The starting design is a 66-residue minibinder that lays its first helix across the target, a suppressor of fused domain protein from an unclassified Lentzea, with its third helix adding contacts alongside.

Target sequence: MTDAVSSAIRDHVQGFWPDREARLRTWDRGKIVEAIPEFAVLEIAPKEVGRAWLYSSIGAWRVPMPGEHRLEFLSLTPRESEEAVENLAMVSAFHADERFRVRLGKVINIGRPWLAGSICDHFLVSTPFLFGDEFETVHADGVGVSIYWLLAITASEAAFARENGAFALERLIEENDVDLLDPARAAVV

Starting design: MTEAEREDDDDETLFTFISLAFKYDSAEELEAVIEKLEAEAKDERERRRVAFKFELLESFKPLFER

Predicted structure:
């Protein structure tokens, strides 16, 4: 980390789980990742087997957006996952193209399962509401960074969200106690 | 094709293009892969998606020339 904003993001996310093992993962395959200079992914391991792995992008904030608001992306997985690192790099590159600039509530068709064996082949861009308001934003060096959760959803759930809004889908997921970490989970719609 | 279906399709096309671009370091390699997809396209939807992938390749060419 060679700048104040990236260091602040890492410290912020890691500081929520200070007693867990954390490491920086890099994605250096293909020239397209250079559209996001110094892109990396913070990986935070669970304390116990069977708990969630957390992946947080560091570098998506460099994509220009109106004003001083910037984004980073988060993924939660049931296991250590190179797919999660790849998915964060891909969504960040997706975000870097101004035609596809990511926004809260966007549904992204990723055209493949988010993890091997899953029927979830879309992401809903959501707030990381599981971790509380203080987790969701980082302010550093005049920049306000929102951390958005890439919530893995099915094609039918994506269609529902496009028609009824992201909030409606999120309520349905919460009301049905959906196990969002289960790659084999059923669609709620 | 509805607007929602077009948006969904365009997102998939960009995302899969990015996936291909992660596997290859030269524009020539990536172009060859897209040309194979062009040869395999069986309907107008697939041909439209391939055409968009070629547009995306052109847009990202400066990265491959650095």
């Amino acid at each position: 980390m060679t700048d104040a904003v990236s260091s602040a993001i890492r410290d912020h996310v890691q500081g929520f789980w200070p007693d867990r093992e954390a490491r920086l993962r890099t994605w250096d395959r293909g020239k397209i990742v250079e559209a996001i200079p110094e892109f990396a992914v913070l990986e935070i391991a669970p304390k116990e087997v069977g708990r969630a792995w957390l992946y947080s992008s560091i570098g998506a904030w460099r994509v220009p957006m109106p004003g001083e608001h910037r984004l980073e992306f988060l993924s939660l997985t049931p296991r250590e996952s190179e797919e999660a690192v790849e998915n964060l790099a891909m969504v960040s590159a997706f975000h870097a193209d101004e035609r596809f600039r990511v926004r809260l509530g966007k549904v992204i068709n990723i055209g493949r399962p988010w993890l091997a064996g899953s029927i979830c082949d879309h992401f809903l861009v959501s707030t990381p509401f599981l971790f509380g308001d203080e987790f969701e934003t980082v302010h550093a060096d005049g920049v306000g960074v929102s951390i958005y959760w890439l919530l893995a959803i099915t094609a039918s759930e994506a269609a529902f969200a496009r028609e009824n809004g992201a909030f409606a889908l999120e309520r349905l997921i919460e009301e049905n106690d959906v196990d969002l970490l289960d790659p084999a989970r059923a669609a709620v719609v | 094709m509805t607007e929602a279906e077009r948006e969904d399709d365009d997102d998939e096309t960009l995302f899969t293009f990015i996936s291909l671009a992660f596997k290859y370091d030269s524009a020539e390699e990536l172009e060859a892969v897209i040309e194979k997809l062009e040869a395999e396209a069986k309907d107008e939807r697939e041909r439209r998606r391939v055409a968009f992938k070629f547009e995306l390749l052109e847009s990202f060419k400066p990265l491959f020339e650095r």

The acidic early turns of helix 1 face target K106 and R162, while its later turns rest on a hydrophobic patch that includes target I32, M90 and F94. All structures and binding effects here are computed, not measured. Each round makes one change to the parent sequence, the best binder up to that point.

Round 1 is D11F, in helix 1, where the aspartate forms salt bridges with target K106 and R162 and touches F94. Carrying D11F, the binder is predicted to attach far less firmly. No reliable pose emerges, but a bulky, neutral ring probably cannot replace a carboxylate between these positive side chains.

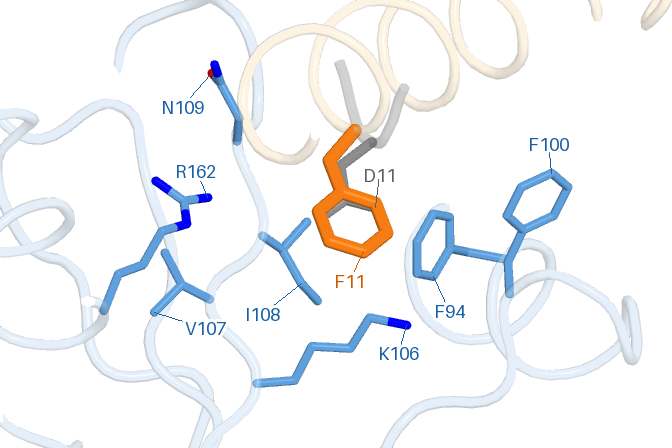
D11F near target F94, K106 and R162, with the old side chain gray, the new one orange and target residues blue. Dashes in these pictures mark polar contacts in a single prediction; the discussion ignores those that don't recur across predictions.

Round 2 tries I18M, at a helix 1 isoleucine nestled against target I32, M90, A93 and F94. The mutant is predicted to bind about as avidly as the parent sequence. Methionine keeps only A93, though new contacts elsewhere, including binder F22 and Y24 with target K31, may compensate. I18 stays.

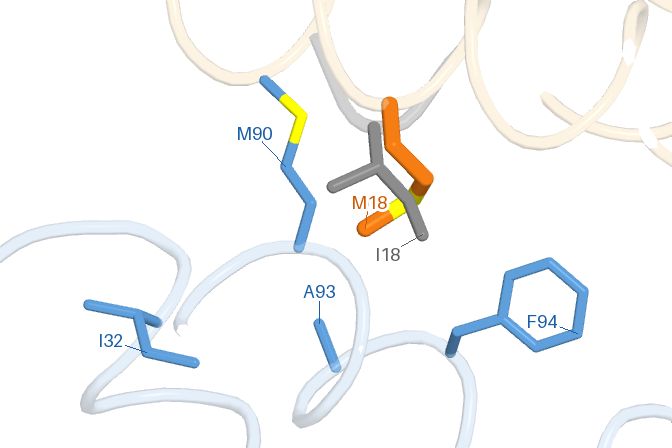
I18M with target I32, M90, A93 and F94.

Round 3 makes R49K in helix 3, where the arginine has no lasting contact with the target. With this change, the target is expected to find the binder a tighter partner. Lysine makes no lasting contact either, and binder E12 loses a hydrogen bond to target N109, so the contacts do not explain the gain. R49K joins the parent sequence.

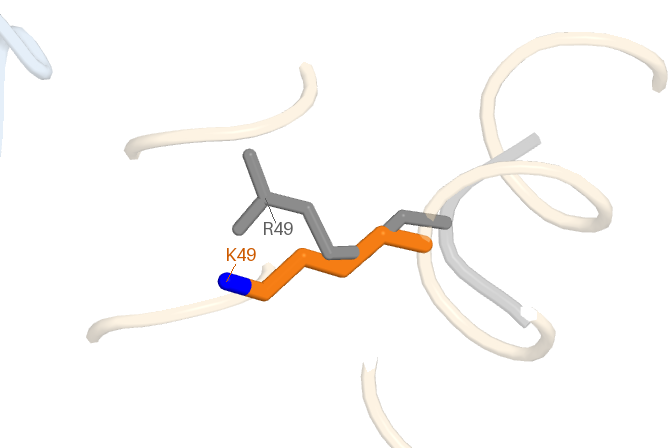
R49K, with no target residue near enough to draw.

Round 4 is F60I, replacing a helix 3 ring that leans on target I32 and D97. Carrying it, the binder is predicted to attach with about equal firmness. Isoleucine falls out of steady contact, suggesting that the ring's packing alone adds little. The change is not kept.

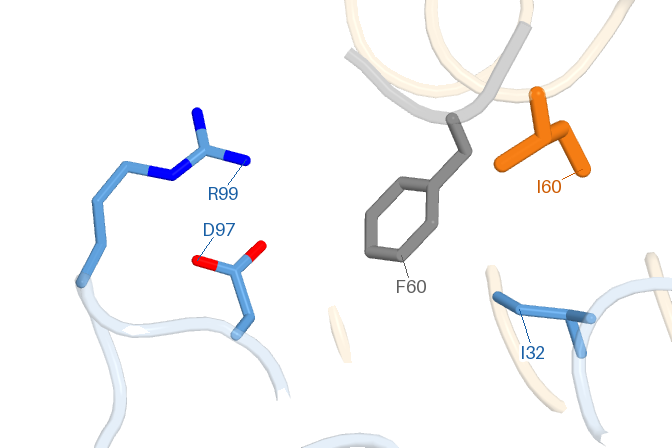
F60I with target I32, D97 and R99.

Round 5 tries F60Y on that same ring beside target I32 and D97. The mutant is predicted to bind far more avidly than the parent sequence. Tyrosine still meets I32 and now hydrogen-bonds to D97. It likely suits a spot where a greasy side chain neighbors a carboxylate, since it offers something to each. F60Y is carried forward.

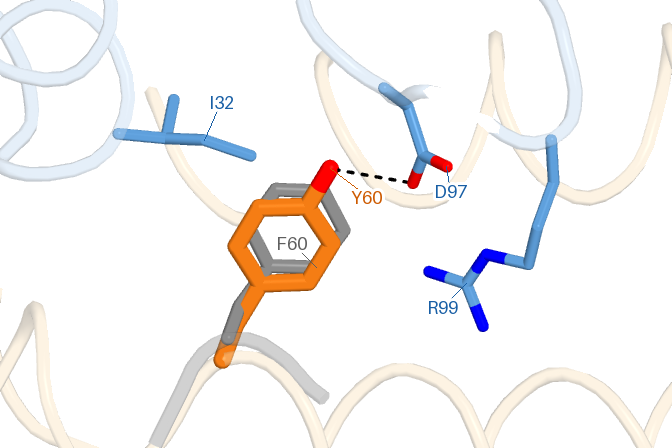
F60Y with target I32, D97 and R99.

Round 6 makes D8R in helix 1, where the aspartate hydrogen-bonds to target N109 and H122 and forms a salt bridge with R162. In the model, the target finds this a much looser partner. Arginine loses those bonds and brings positive charge up to R162, probably turning attraction into repulsion. D8 stays.

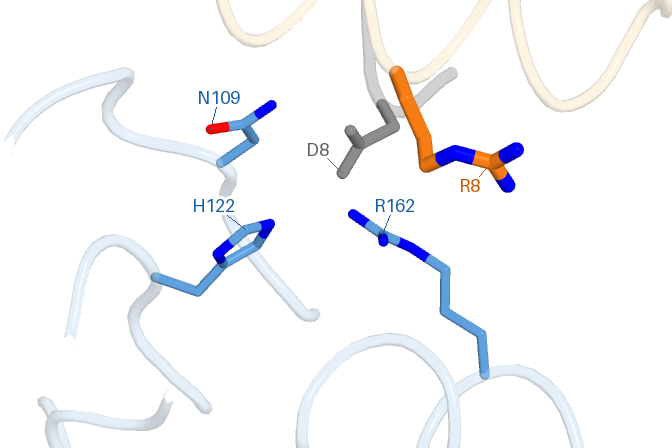
D8R with target N109, H122 and R162.

Round 7 is S19V, at a helix 1 serine touching target M90. Carrying it, the binder is expected to attach about as firmly as before. Valine also touches M90, while binder I18 and A21 slip off target I32 and binder F22 trades partners. Extra hydrophobic bulk seems to bring no net benefit here, and S19 stays.

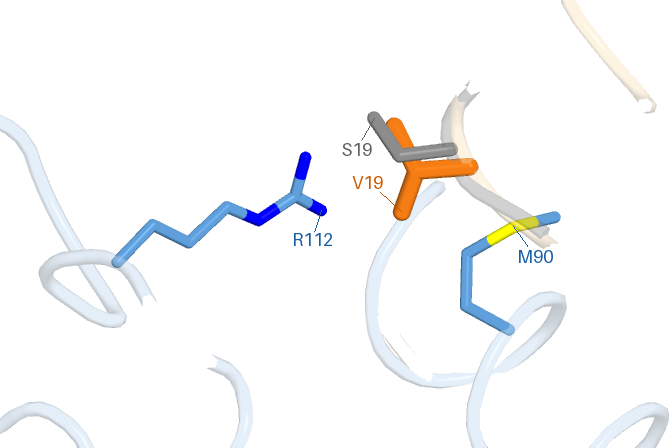
S19V with target M90 and R112.

Round 8 tries Y60M, replacing the tyrosine that rests on target I32 and bonds to D97. The mutant is predicted to bind far less avidly than the parent sequence. Methionine holds neither contact, and losing the hydrogen bond is a likely part of the cost. Y60 stays.

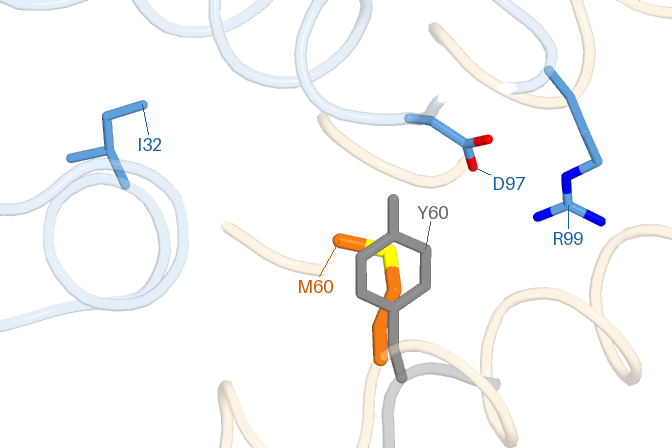
Y60M with target I32, D97 and R99.

Round 9 makes F15M in helix 1, where the ring lies against target M90, V91, F94 and I110. The target is expected to find this version a tighter partner. Methionine gives up V91 but reaches I108, and a flexible chain may fit this hydrophobic pocket better than a rigid ring. Binder A4 and T16 also come into contact with target R162 and G111, respectively. F15M joins the parent sequence.

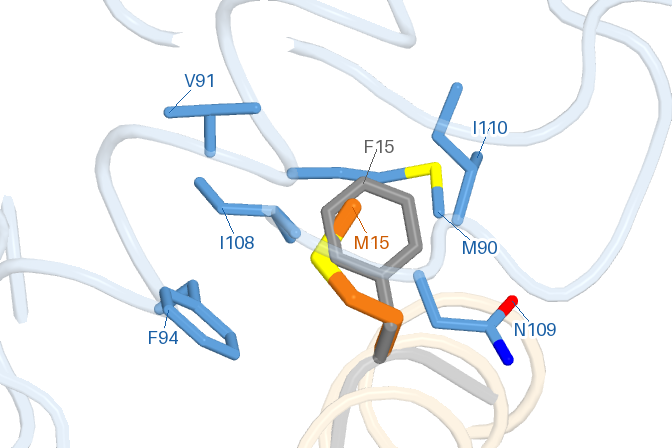
F15M with target M90, V91, F94, I108 and I110.

Round 10 is L63I, at a helix 3 leucine touching target K31 and I32. Carrying it, the binder is predicted to attach with much the same firmness. Isoleucine keeps K31 and exchanges I32 for E34, so this edge position appears to tolerate either shape. L63 stays.

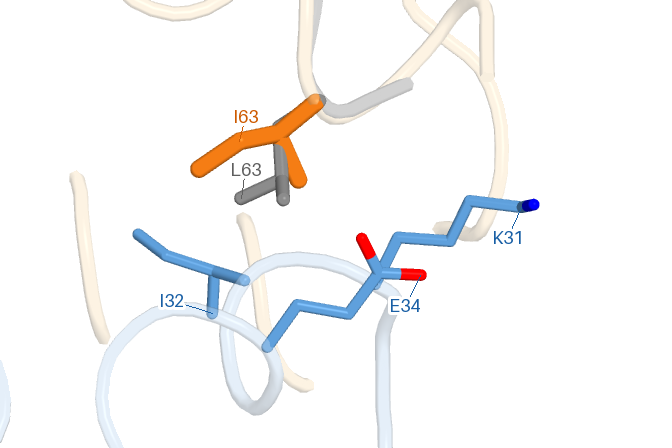
L63I with target K31, I32 and E34.

Round 11 tries D8I, at the aspartate bonded to target N109, H122 and R162. The mutant is predicted to bind far less avidly than the parent sequence. Isoleucine merely rests against R162, and binder E7 loses its salt bridges to target K106 and R162. Since a neutral residue is costly here as well as a positive one, the aspartate's own bonds probably matter, beyond simply avoiding repulsion. D8 stays.

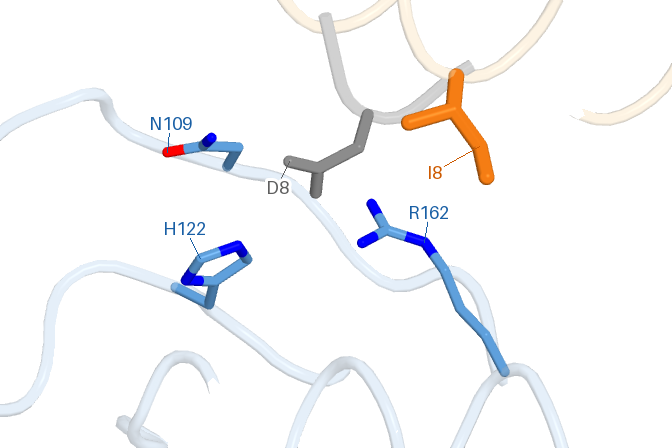
D8I with target N109, H122 and R162.

Round 12 makes Y60F, removing the hydroxyl from the residue that contacts target I32 and D97. The target is predicted to find this a looser partner. The ring still meets I32 but cannot hydrogen-bond to D97, which points to the hydroxyl as the source of tyrosine's advantage. Y60 stays.

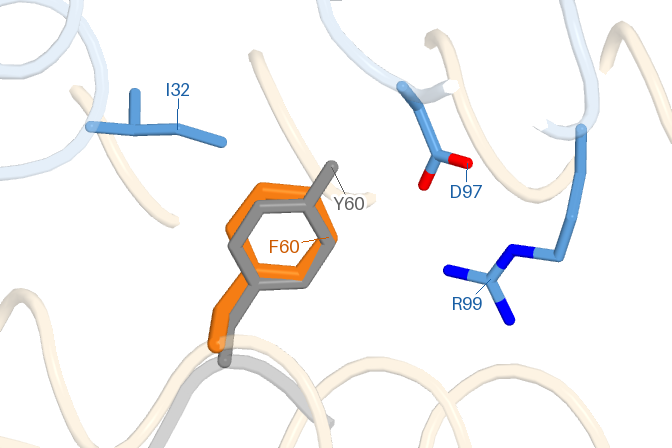
Y60F with target I32, D97 and R99.

Round 13 is L56R, at a helix 3 leucine that only grazes target R99. Carrying it, the binder is expected to attach less firmly. Arginine gains a salt bridge to target D97 but sits close to the positive R99, and binder E12, T16 and I18 each lose a contact. These costs plausibly outweigh the new bridge, and L56 stays.

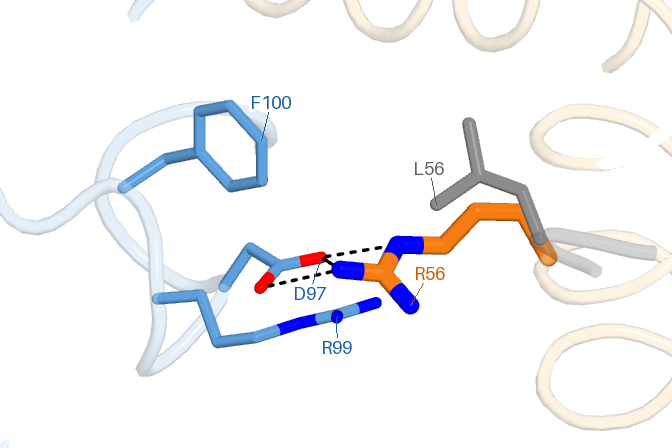
L56R with target D97, R99 and F100.

Round 14 tries R66N at the binder's last residue, which brushes target K31 and E34. The mutant is predicted to bind about as avidly as the parent sequence. Asparagine only skims K31, and this tail position seems too peripheral to matter much. R66 stays.

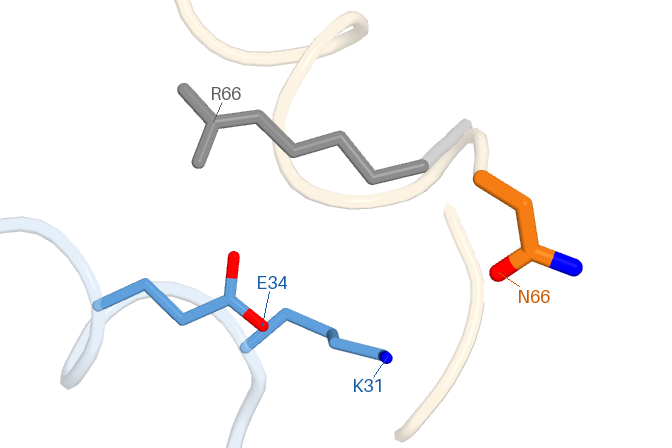
R66N with target K31 and E34.

Round 15 makes F64N in helix 3, where the ring lies against target K31. The target is expected to find this a looser partner. Asparagine has no steady contact, and binder I18, A21 and F22 lose some packing. A short polar group probably cannot cover the lysine's aliphatic stem as the ring does. F64 stays.

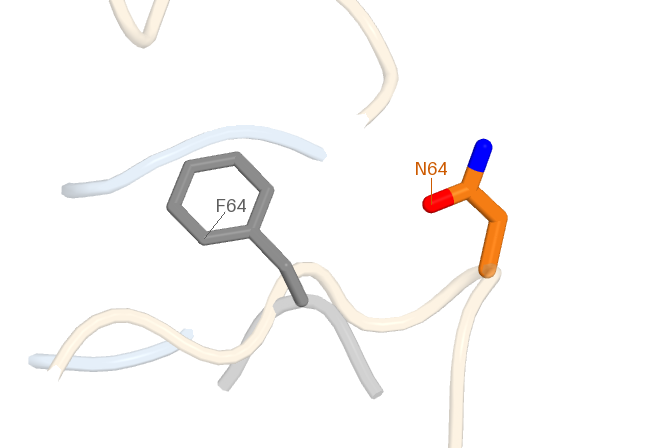
F64N, with the old binder overlaid on the new pose and no target residue near enough to draw.

Round 16 is E12D in helix 1, where the glutamate touches target N109 and G111. Carrying it, the binder is predicted to attach far less firmly. Aspartate reaches only N109, and binder E7 loses its salt bridges to target K106 and R162. The charge is unchanged, so the shorter reach or aspartate's weaker preference for helices may be responsible. E12 stays.

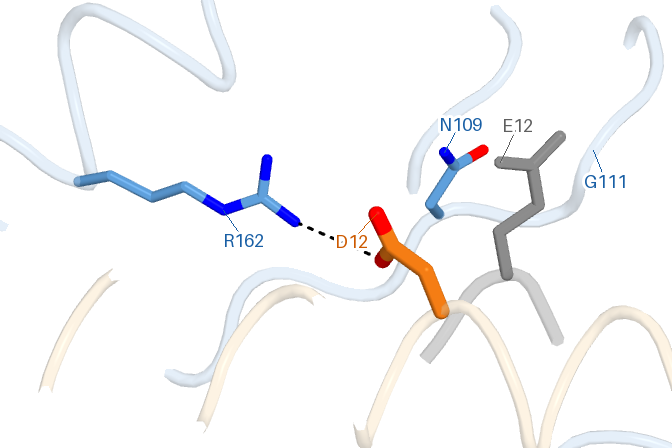
E12D with target N109, G111 and R162.

The best design overall is F15M+R49K+F60Y, with a confidently modelled interface and predicted binding far stronger than that of the starting design.

Final design: MTEAEREDDDDETLMTFISLAFKYDSAEELEAVIEKLEAEAKDERERRKVAFKFELLESYKPLFER

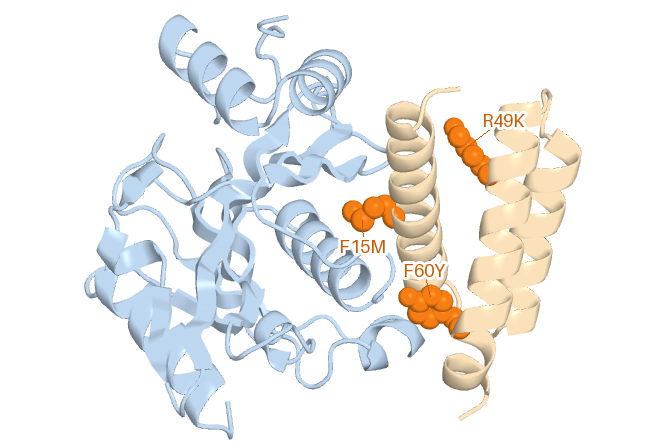
The final complex, with the target pale blue, the binder pale orange and the side chains changed by F15M+R49K+F60Y as orange spheres.

For this target, the predictions favor an acidic start to helix 1: binder D8 bonding to target N109, H122 and R162, binder D11 pairing with target K106 and R162, and glutamate rather than aspartate at binder position 12. Further along, they favor methionine at 15 within a hydrophobic face that includes binder L14, I18 and F22, although 14 and 22 are never varied. On helix 3, they favor tyrosine at 60 to span target I32 and D97, a ring at 64 against target K31, and, for no evident reason, lysine at 49. Binder positions 18, 19, 63 and 66 tolerate the replacements tried. The predictions weigh against positive charge beside target R162 or R99, hydrophobic substitutes for binder D8 or D11, and losing the hydroxyl of binder Y60.